Swapping residues in a minibinder against a nitroreductase

The starting design was a 63-residue minibinder modelled against a nitroreductase family protein from Paenibacillaceae. It laid a short strand alongside one of the target's strands and rested two helices on a methionine-rich surface.

Target sequence: MNHRSIRKFKDEKLAPFQIETIVPAAQMASSSRFMQAYSIIGLTNPALKRELREITKTPYIEENGHLFIFCADLKRFTVMGNEQEQRDMRTMLESSTVYQTAVIDASLAAQNAVLAAESLGLGAVIMGSVNKDIRRLDQMLALPEYVVPLFGIAVGVPDQQPEIKPRLPSTRPAARITATPAGHGVTSTCSN

Starting binder: SNPPSKYGPNYIEEDDPRPNDNFAEITPEQTYEFLVWLFREHGASEEEAERKARSLTDRYFAQ

This is the structural model for those sequences.
């Protein structure tokens, strides 16, 4: 399977059946916790896509067949229970472990979305640059508390020749890992 | 009140996402499993986590 990095798309919006393939495929991603603590926003508003382009300086965030914004989403858990239970819940949801799990779930879904798009003959690109101004993005999307944008995926009919990006050499510096850490040190070090 | 989206519970299709009240809901079982994990991560025993998670889930989805 040749992975293609496509960053230029024809002026053709995705048909509903293409979204109907991509989004369910994303949602079928494995999660070790089965939590699916994410939401996917299909962003179609031209003014919002243009503003994102201005923030990110990234033409293909506006010029695409469809734009998905992946968010960590814990809001659905904040409204359960009585007031004390909700206060306790908010404290627990604000832990770094919970946020890390939500990011992992969203990332697995995103990779499946990319694979599904490519299986349809579409191009896709994941964009971390949507986070250059998180406060502005929150305002633009009217995101409630406990919903945090993570990255975007632009998808569309390719309008460029495929390009194979350089990869780091497959030779890993395993010796670096085993030779360096003080935590592996059998060398007795004087405390002090 | 609409039937489940054919795109699934985590998708929000939006002409204007602001303000957005339509963030996807998850199933009672997904909710229960998350809550068990969450309570355990914060120190509850397995029995206590399951009890709390079942109680919150059942009360929330009984409406």
């Amino acid at each position: 399977m040749n992975h293609r990095s496509i960053r230029k798309f024809k002026d053709e919006k995705l048909a509903p059946f293409q979204i109907e393939t991509i989004v369910p495929a994303a949602q079928m991603a494995s999660s070790s916790r089965f939590m699916q603590a994410y939401s996917i926003i299909g962003l179609t508003n031209p003014a919002l896509k243009r503003e994102l382009r201005e923030i990110t300086k990234t033409p293909y965030i506006e010029e695409n067949g469809h734009l998905f914004i992946f968010c960590a989403d814990l809001k659905r858990f904040t409204v359960m229970g009585n007031e004390q239970e909700q206060r306790d819940m908010r404290t627990m949801l604000e832990s770094s472990t919970v946020y890390q799990t939500a990011v992992i779930d969203a990332s697995l879904a995103a990779q499946n979305a990319v694979l599904a798009a490519e299986s349809l003959g579409l191009g896709a690109v994941i964009m971390g640059s949507v986070n250059k101004d998180i406060r502005r993005l929150d305002q633009m999307l009217a995101l409630p508390e406990y919903v945090v944008p993570l990255f975007g995926i632009a998808v569309g009919v390719p309008d460029q020749q495929p390009e194979i990006k350089p990869r780091l050499p497959s030779t890993r510096p395993a010796a670096r890992i085993t030779a360096t850490p003080a935590g592996h040190g059998v060398t007795s070090t004087c405390s002090n | 009140s609409n039937p489940p989206s054919k795109y699934g519970p985590n998708y929000i299709e939006e002409d204007d996402p602001r303000p957005n009240d339509n963030f996807a809901e998850i199933t009672p079982e997904q909710t229960y499993e998350f809550l068990v994990w969450l309570f355990r991560e914060h120190g509850a025993s397995e029995e206590e986590a399951e009890r709390k998670a079942r109680s919150l889930t059942d009360r929330y989805f009984a409406q």

Binder residues Asn10 and Ile12 made backbone hydrogen bonds with target Ile40 and Gly42, while binder Tyr7 and Tyr11 lay against target Val23. The binder's first helix covered target Met89, Met92 and Leu93, and its second reached target Met80 and Glu85. All structures and outcomes here were computed, so every verdict on binding is a prediction, not a measurement. Each mutant was compared with the parent sequence, meaning the best design up to that point.

F23R left predicted affinity about the same. In a binder loop, Phe23 had no steady partner, whereas arginine formed a salt bridge with target Asp73. An exposed charge pair competes with water, which may explain why it added so little. The swap was not kept.

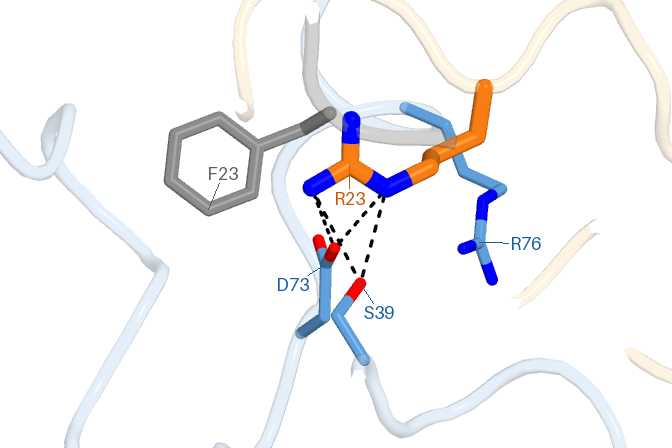
F23R near target Ser39, Asp73 and Arg76, with the old side chain in gray, the new one in orange and target residues in blue. Throughout, dashed lines are the polar contacts of just the one model drawn; the description keeps to bonds found in a majority of the models.

L38M, in the binder's first helix, also ranked level with the parent sequence. Methionine kept leucine's contacts with target Met89, Met92 and Leu93 and reached Val98 too, though binder His42 lost its hydrogen bond to the backbone of target Met92. This greasy patch apparently accepted either side chain, and Leu38 stayed.

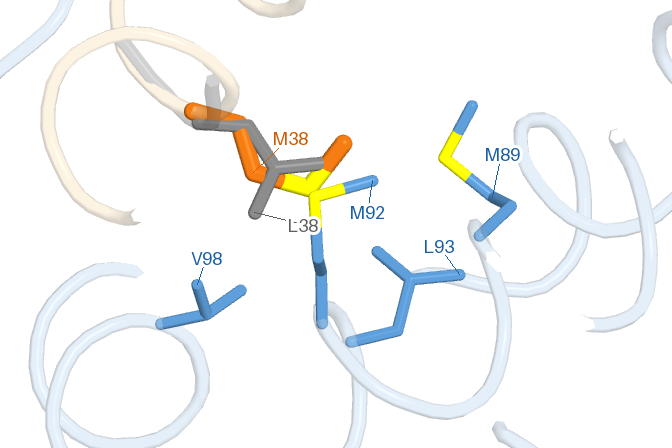
L38M among target Met89, Met92, Leu93 and Val98.

For H42Y/R59H, the predicted effect was negative. Tyrosine preserved the packing and hydrogen bond that binder His42 had with target Met92. On the second helix, however, Arg59 gave up its salt bridge to target Glu85, and the shorter, mostly neutral histidine found no lasting contact. That loss was the likelier cause, although neither swap was tested alone.

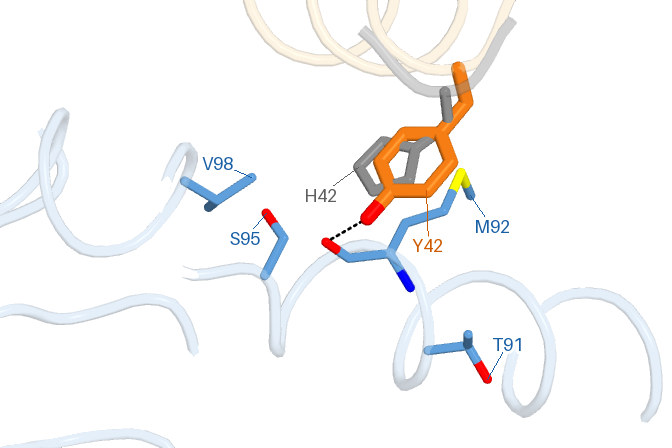
H42Y beside target Thr91, Met92, Ser95 and Val98.

E41Q made no real difference to the ranking. Glutamate and glutamine both only grazed target Thr97 from the first helix, so removing the charge seemed to matter little. The parent sequence was unchanged.

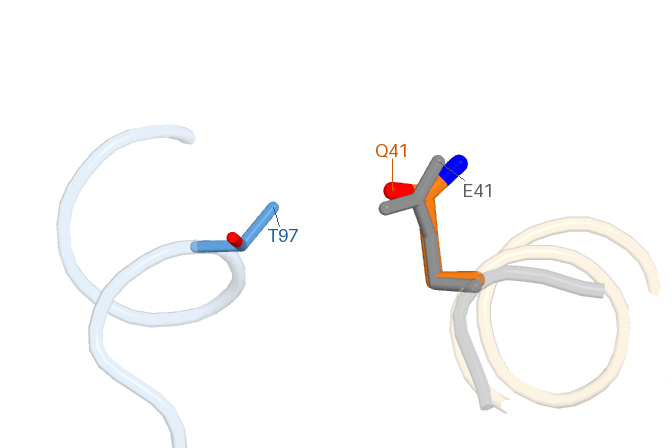
E41Q next to target Thr97.

With P19Y/A24P, predicted affinity rose. Binder Pro19 had just brushed target Ala142, but tyrosine lay against target Ile41 and hydrogen-bonded to the backbone of Leu141. Ala24 had no steady contact, while Pro24 made a backbone hydrogen bond to target Arg76. Binder Phe23 also settled onto target Ile41, and binder Trp37 reached target Thr101. An aromatic anchor and a stiffening proline plausibly helped seat this loop, and both swaps entered the parent sequence.

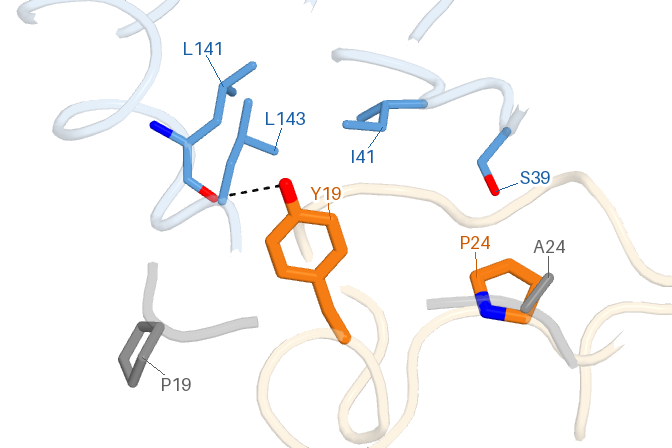
P19Y/A24P with target Ser39, Ile41, Leu141 and Leu143.

L35M/W37Y underperformed in silico. On the first helix, methionine added target Met80 to leucine's contact with Met89, but binder Leu56 lost its own hold on Met80. Trp37 had spanned target Thr97, Val98 and Thr101. Tyrosine touched target Met35 and Thr101, hydrogen-bonding to the latter, but left Thr97 and Val98. The smaller ring may have covered this patch less well, though the blame could not be divided between the swaps.

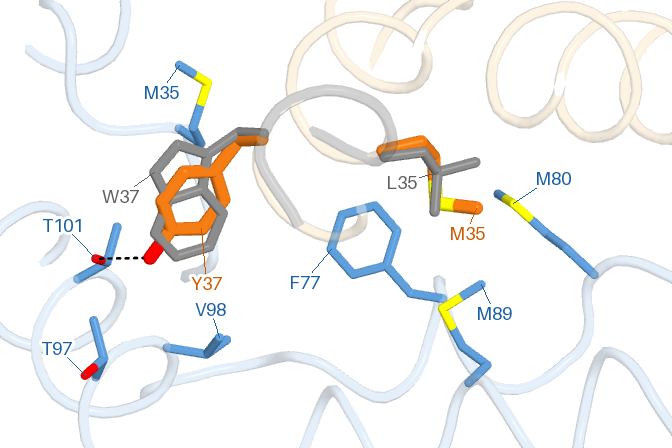
L35M/W37Y with target Met35, Met80, Met89, Thr97, Val98 and Thr101.

D15S was neutral in the model and was not carried forward. Aspartate and serine alike sat in a loop at the rim of the interface, hardly meeting target Thr44.

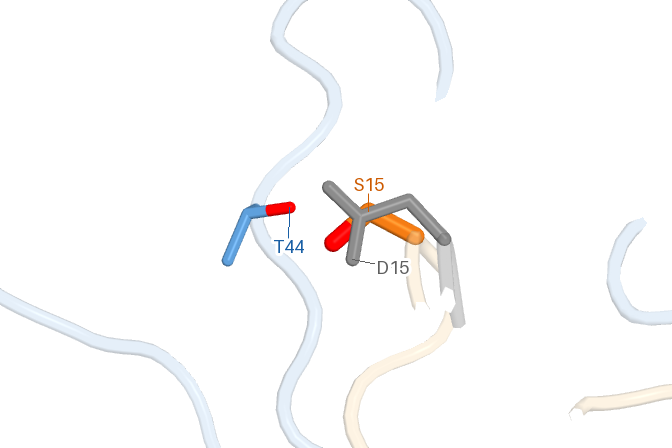
D15S near target Thr44.

E25K/L56M ranked worse. Binder Glu25 had lightly touched target Arg76, and lysine, with the same charge as arginine, lost that contact. Methionine at 56 met target Met80 and Glu85 just as leucine had. Elsewhere, binder Tyr19 lost its hydrogen bond and binder Phe23 slipped off target Ile41, suggesting an unsettled loop, though either swap could have contributed.

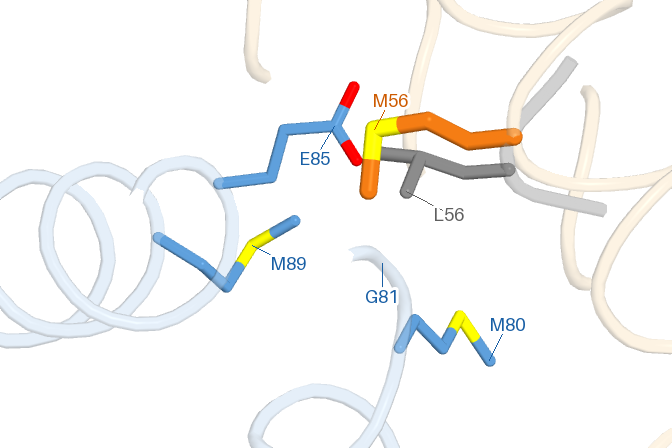
L56M beside target Met80, Gly81, Glu85 and Met89.

Predicted affinity fell with F34W/H42V, both in the first helix. Tryptophan retained phenylalanine's contacts with target Phe77 and Leu93 and added Met35 and Val98. Valine still touched target Met92 but could not supply histidine's hydrogen bond, and binder Phe23 moved off target Ser39 and Ile41. The bulkier ring, the missing bond or both may have been responsible.

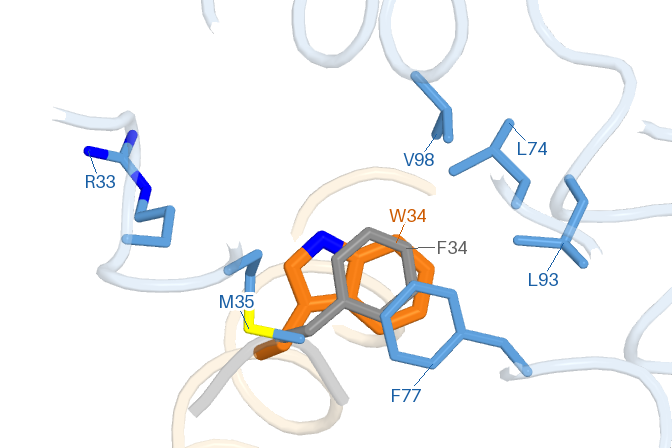
F34W among target Arg33, Met35, Leu74, Phe77, Leu93 and Val98.

I12V/L56F had a strongly negative predicted effect. Valine preserved the binder strand's backbone bonds to target Ile40 and Gly42 and touched Ile41. Phenylalanine added target Gly81 to leucine's contacts with Met80 and Glu85. Meanwhile, binder Leu38 came off target Leu93, and binder Tyr60 off target Val79. Since both losses were in the helices, the large ring may have wedged them out of place.

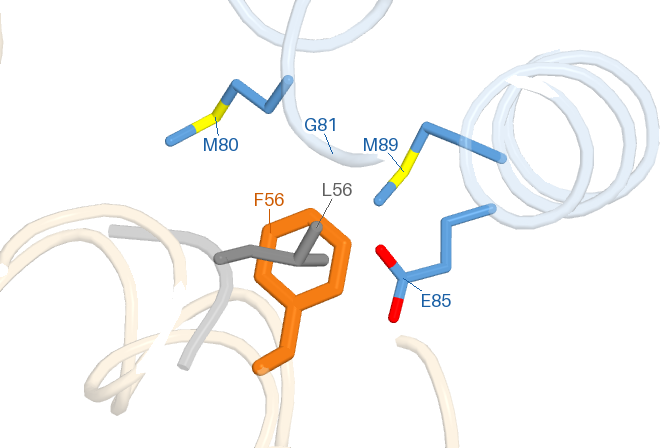
L56F against target Met80, Gly81, Glu85 and Met89.

E41R ranked below the parent sequence. Arginine rested on target Thr97, as glutamate now did, and added a hydrogen bond to it. But binder Trp37 lost target Thr101, binder Glu14 lost target Leu48, and binder Tyr19 lost its hydrogen bond. Given that glutamine had been harmless, arginine's length or positive charge seemed a likelier problem than the removal of the acid.

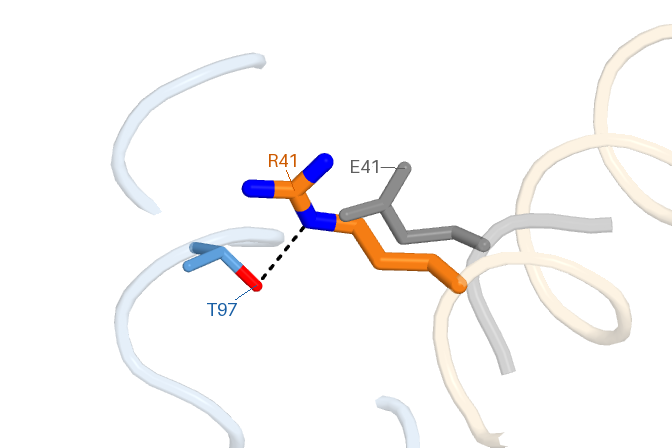
E41R next to target Thr97.

I26G outperformed the parent sequence in silico and was adopted. Isoleucine had pressed on target Arg76 and Phe77, whereas glycine scarcely reached Arg76. Binder Asn10 traded its hydrogen bond to the backbone of target Tyr38 for bonds with target Gln27 and Arg76, and binder Phe61 met target Met80. Removing a branched side chain may have given the loop before the first helix the room or flexibility to let other residues fit better.

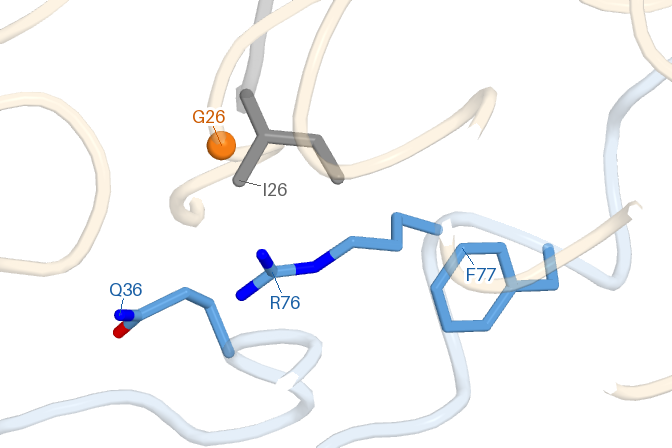
I26G near target Gln36, Arg76 and Phe77.

N10S lowered predicted affinity. Serine kept the hydrogen bonds to target Ile40 and Arg76, but lost asparagine's packing on Gln27 and Tyr38 and its backbone bond to Gln27. Binder Tyr7 also lost its bond to that glutamine. Serine was probably too small to fill the space at the entrance to the binder strand, and Asn10 stayed.

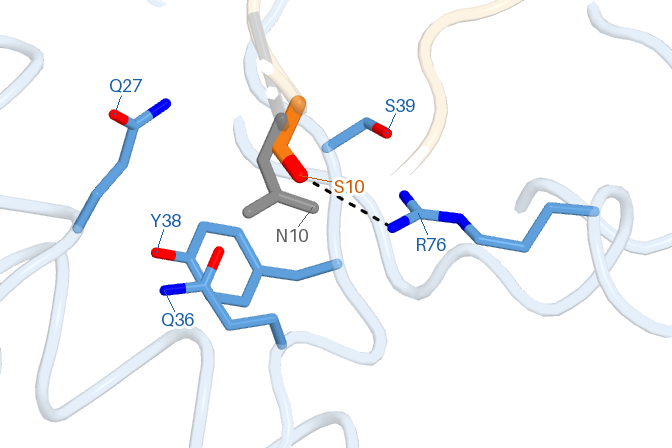
N10S with target Gln27, Gln36, Tyr38, Ser39 and Arg76.

The loop swaps P9T/E25Q ranked worse as well. Threonine hydrogen-bonded to target Gln36, where proline had only skimmed Gln27. Glutamine drew back from target Arg76, on which Glu25 had been resting, and binder Asn10 exchanged its bonds to Gln27 and Arg76 for one to the backbone of target Tyr38. Both mutants that removed the acid at 25 had fared worse, consistent with a useful attraction to Arg76, but each carried a second swap.

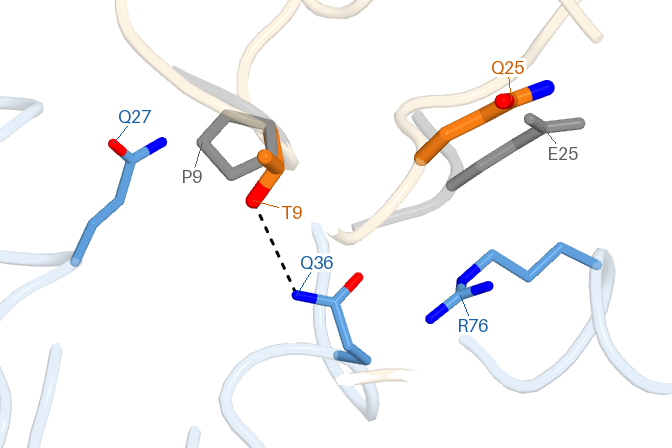
P9T/E25Q near target Gln27, Gln36 and Arg76.

For I12V/N20P, the predicted effect was positive, and both swaps joined the parent sequence. Valine again kept the strand pairing and touched target Ile41. Proline sat against target Ala142, which asparagine had hardly reached, perhaps steadying the loop as binder Tyr19 gained packing on target Leu141. Binder Glu13 picked up target Gly42 and a hydrogen bond to His66, while binder Glu14 lost bonds to target Thr44 and Asn45. Neither swap could claim the gain alone, but valine's presence here made L56F the stronger suspect in the earlier large drop.

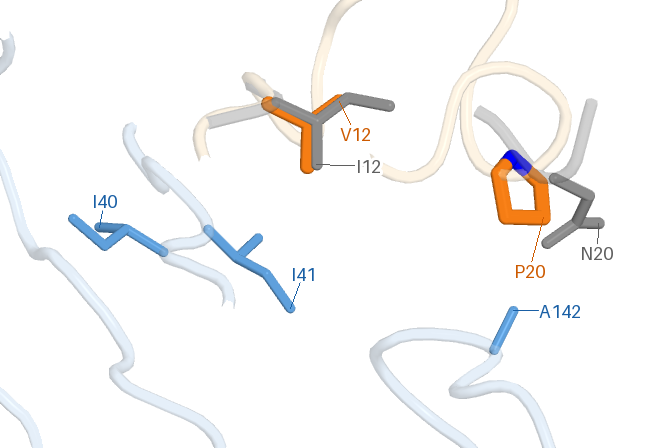
I12V/N20P with target Ile40, Ile41 and Ala142.

E33N/F61L ranked about even and was not kept. Binder Glu33 had only grazed target Met35, while asparagine hydrogen-bonded to the backbone of target Phe34. Leucine lost Phe61's faint contact with target Met80. Binder Asn10 also switched some partners, and the small gains and losses may simply have cancelled.

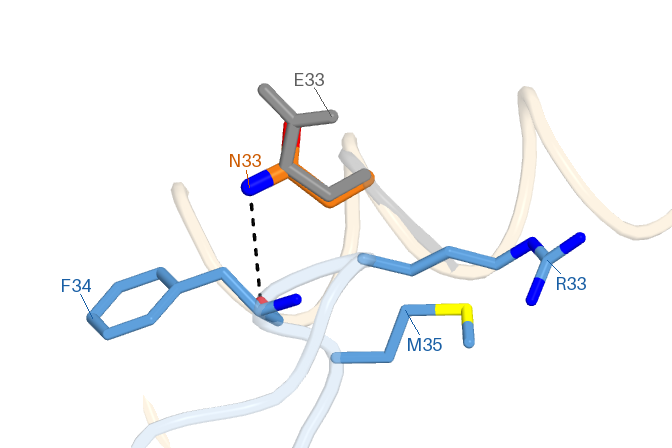
E33N beside target Arg33, Phe34 and Met35.

The best design overall carried I12V/P19Y/N20P/A24P/I26G. It ranked far better than the start, and its predicted interface was confident.

Final binder: SNPPSKYGPNYVEEDDPRYPDNFPEGTPEQTYEFLVWLFREHGASEEEAERKARSLTDRYFAQ

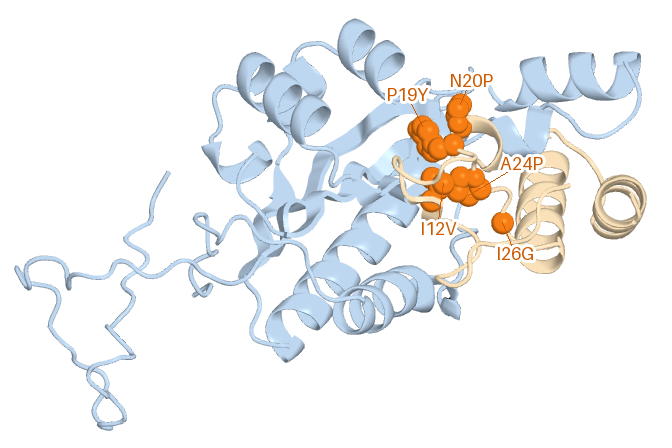
The whole final complex, with the target in pale blue, the binder in pale orange and side chains that differ from the start as orange spheres.

For this target, the predictions favored a binder strand paired with target Ile40 and Gly42, with asparagine at binder position 10 and aromatic residues at 7 and 11 over target Val23. In the following loop, they favored Tyr19 and Phe23 over target Ile41, prolines at 20 and 24, and glycine at 26, although of the adopted swaps only the glycine was tested alone. On the helices, the preferred designs covered the target's hydrophobic patch around Phe77, Met80, Met89, Met92 and Leu93 with binder Phe34, Leu35, Leu38 and Leu56. They also placed binder Trp37 over target Thr97, Val98 and Thr101, and paired binder Arg59 with target Glu85.

The predictions argued against serine at binder position 10 and arginine at 41. With less certainty, since these swaps came in pairs, they also disfavored bigger rings at 34 and especially 56, a smaller ring at 37, valine at 42, and removing the charge at 25 or 59. An extra hydrogen bond or salt bridge did not by itself guarantee higher predicted affinity; the fit of the surrounding interface appeared to matter more.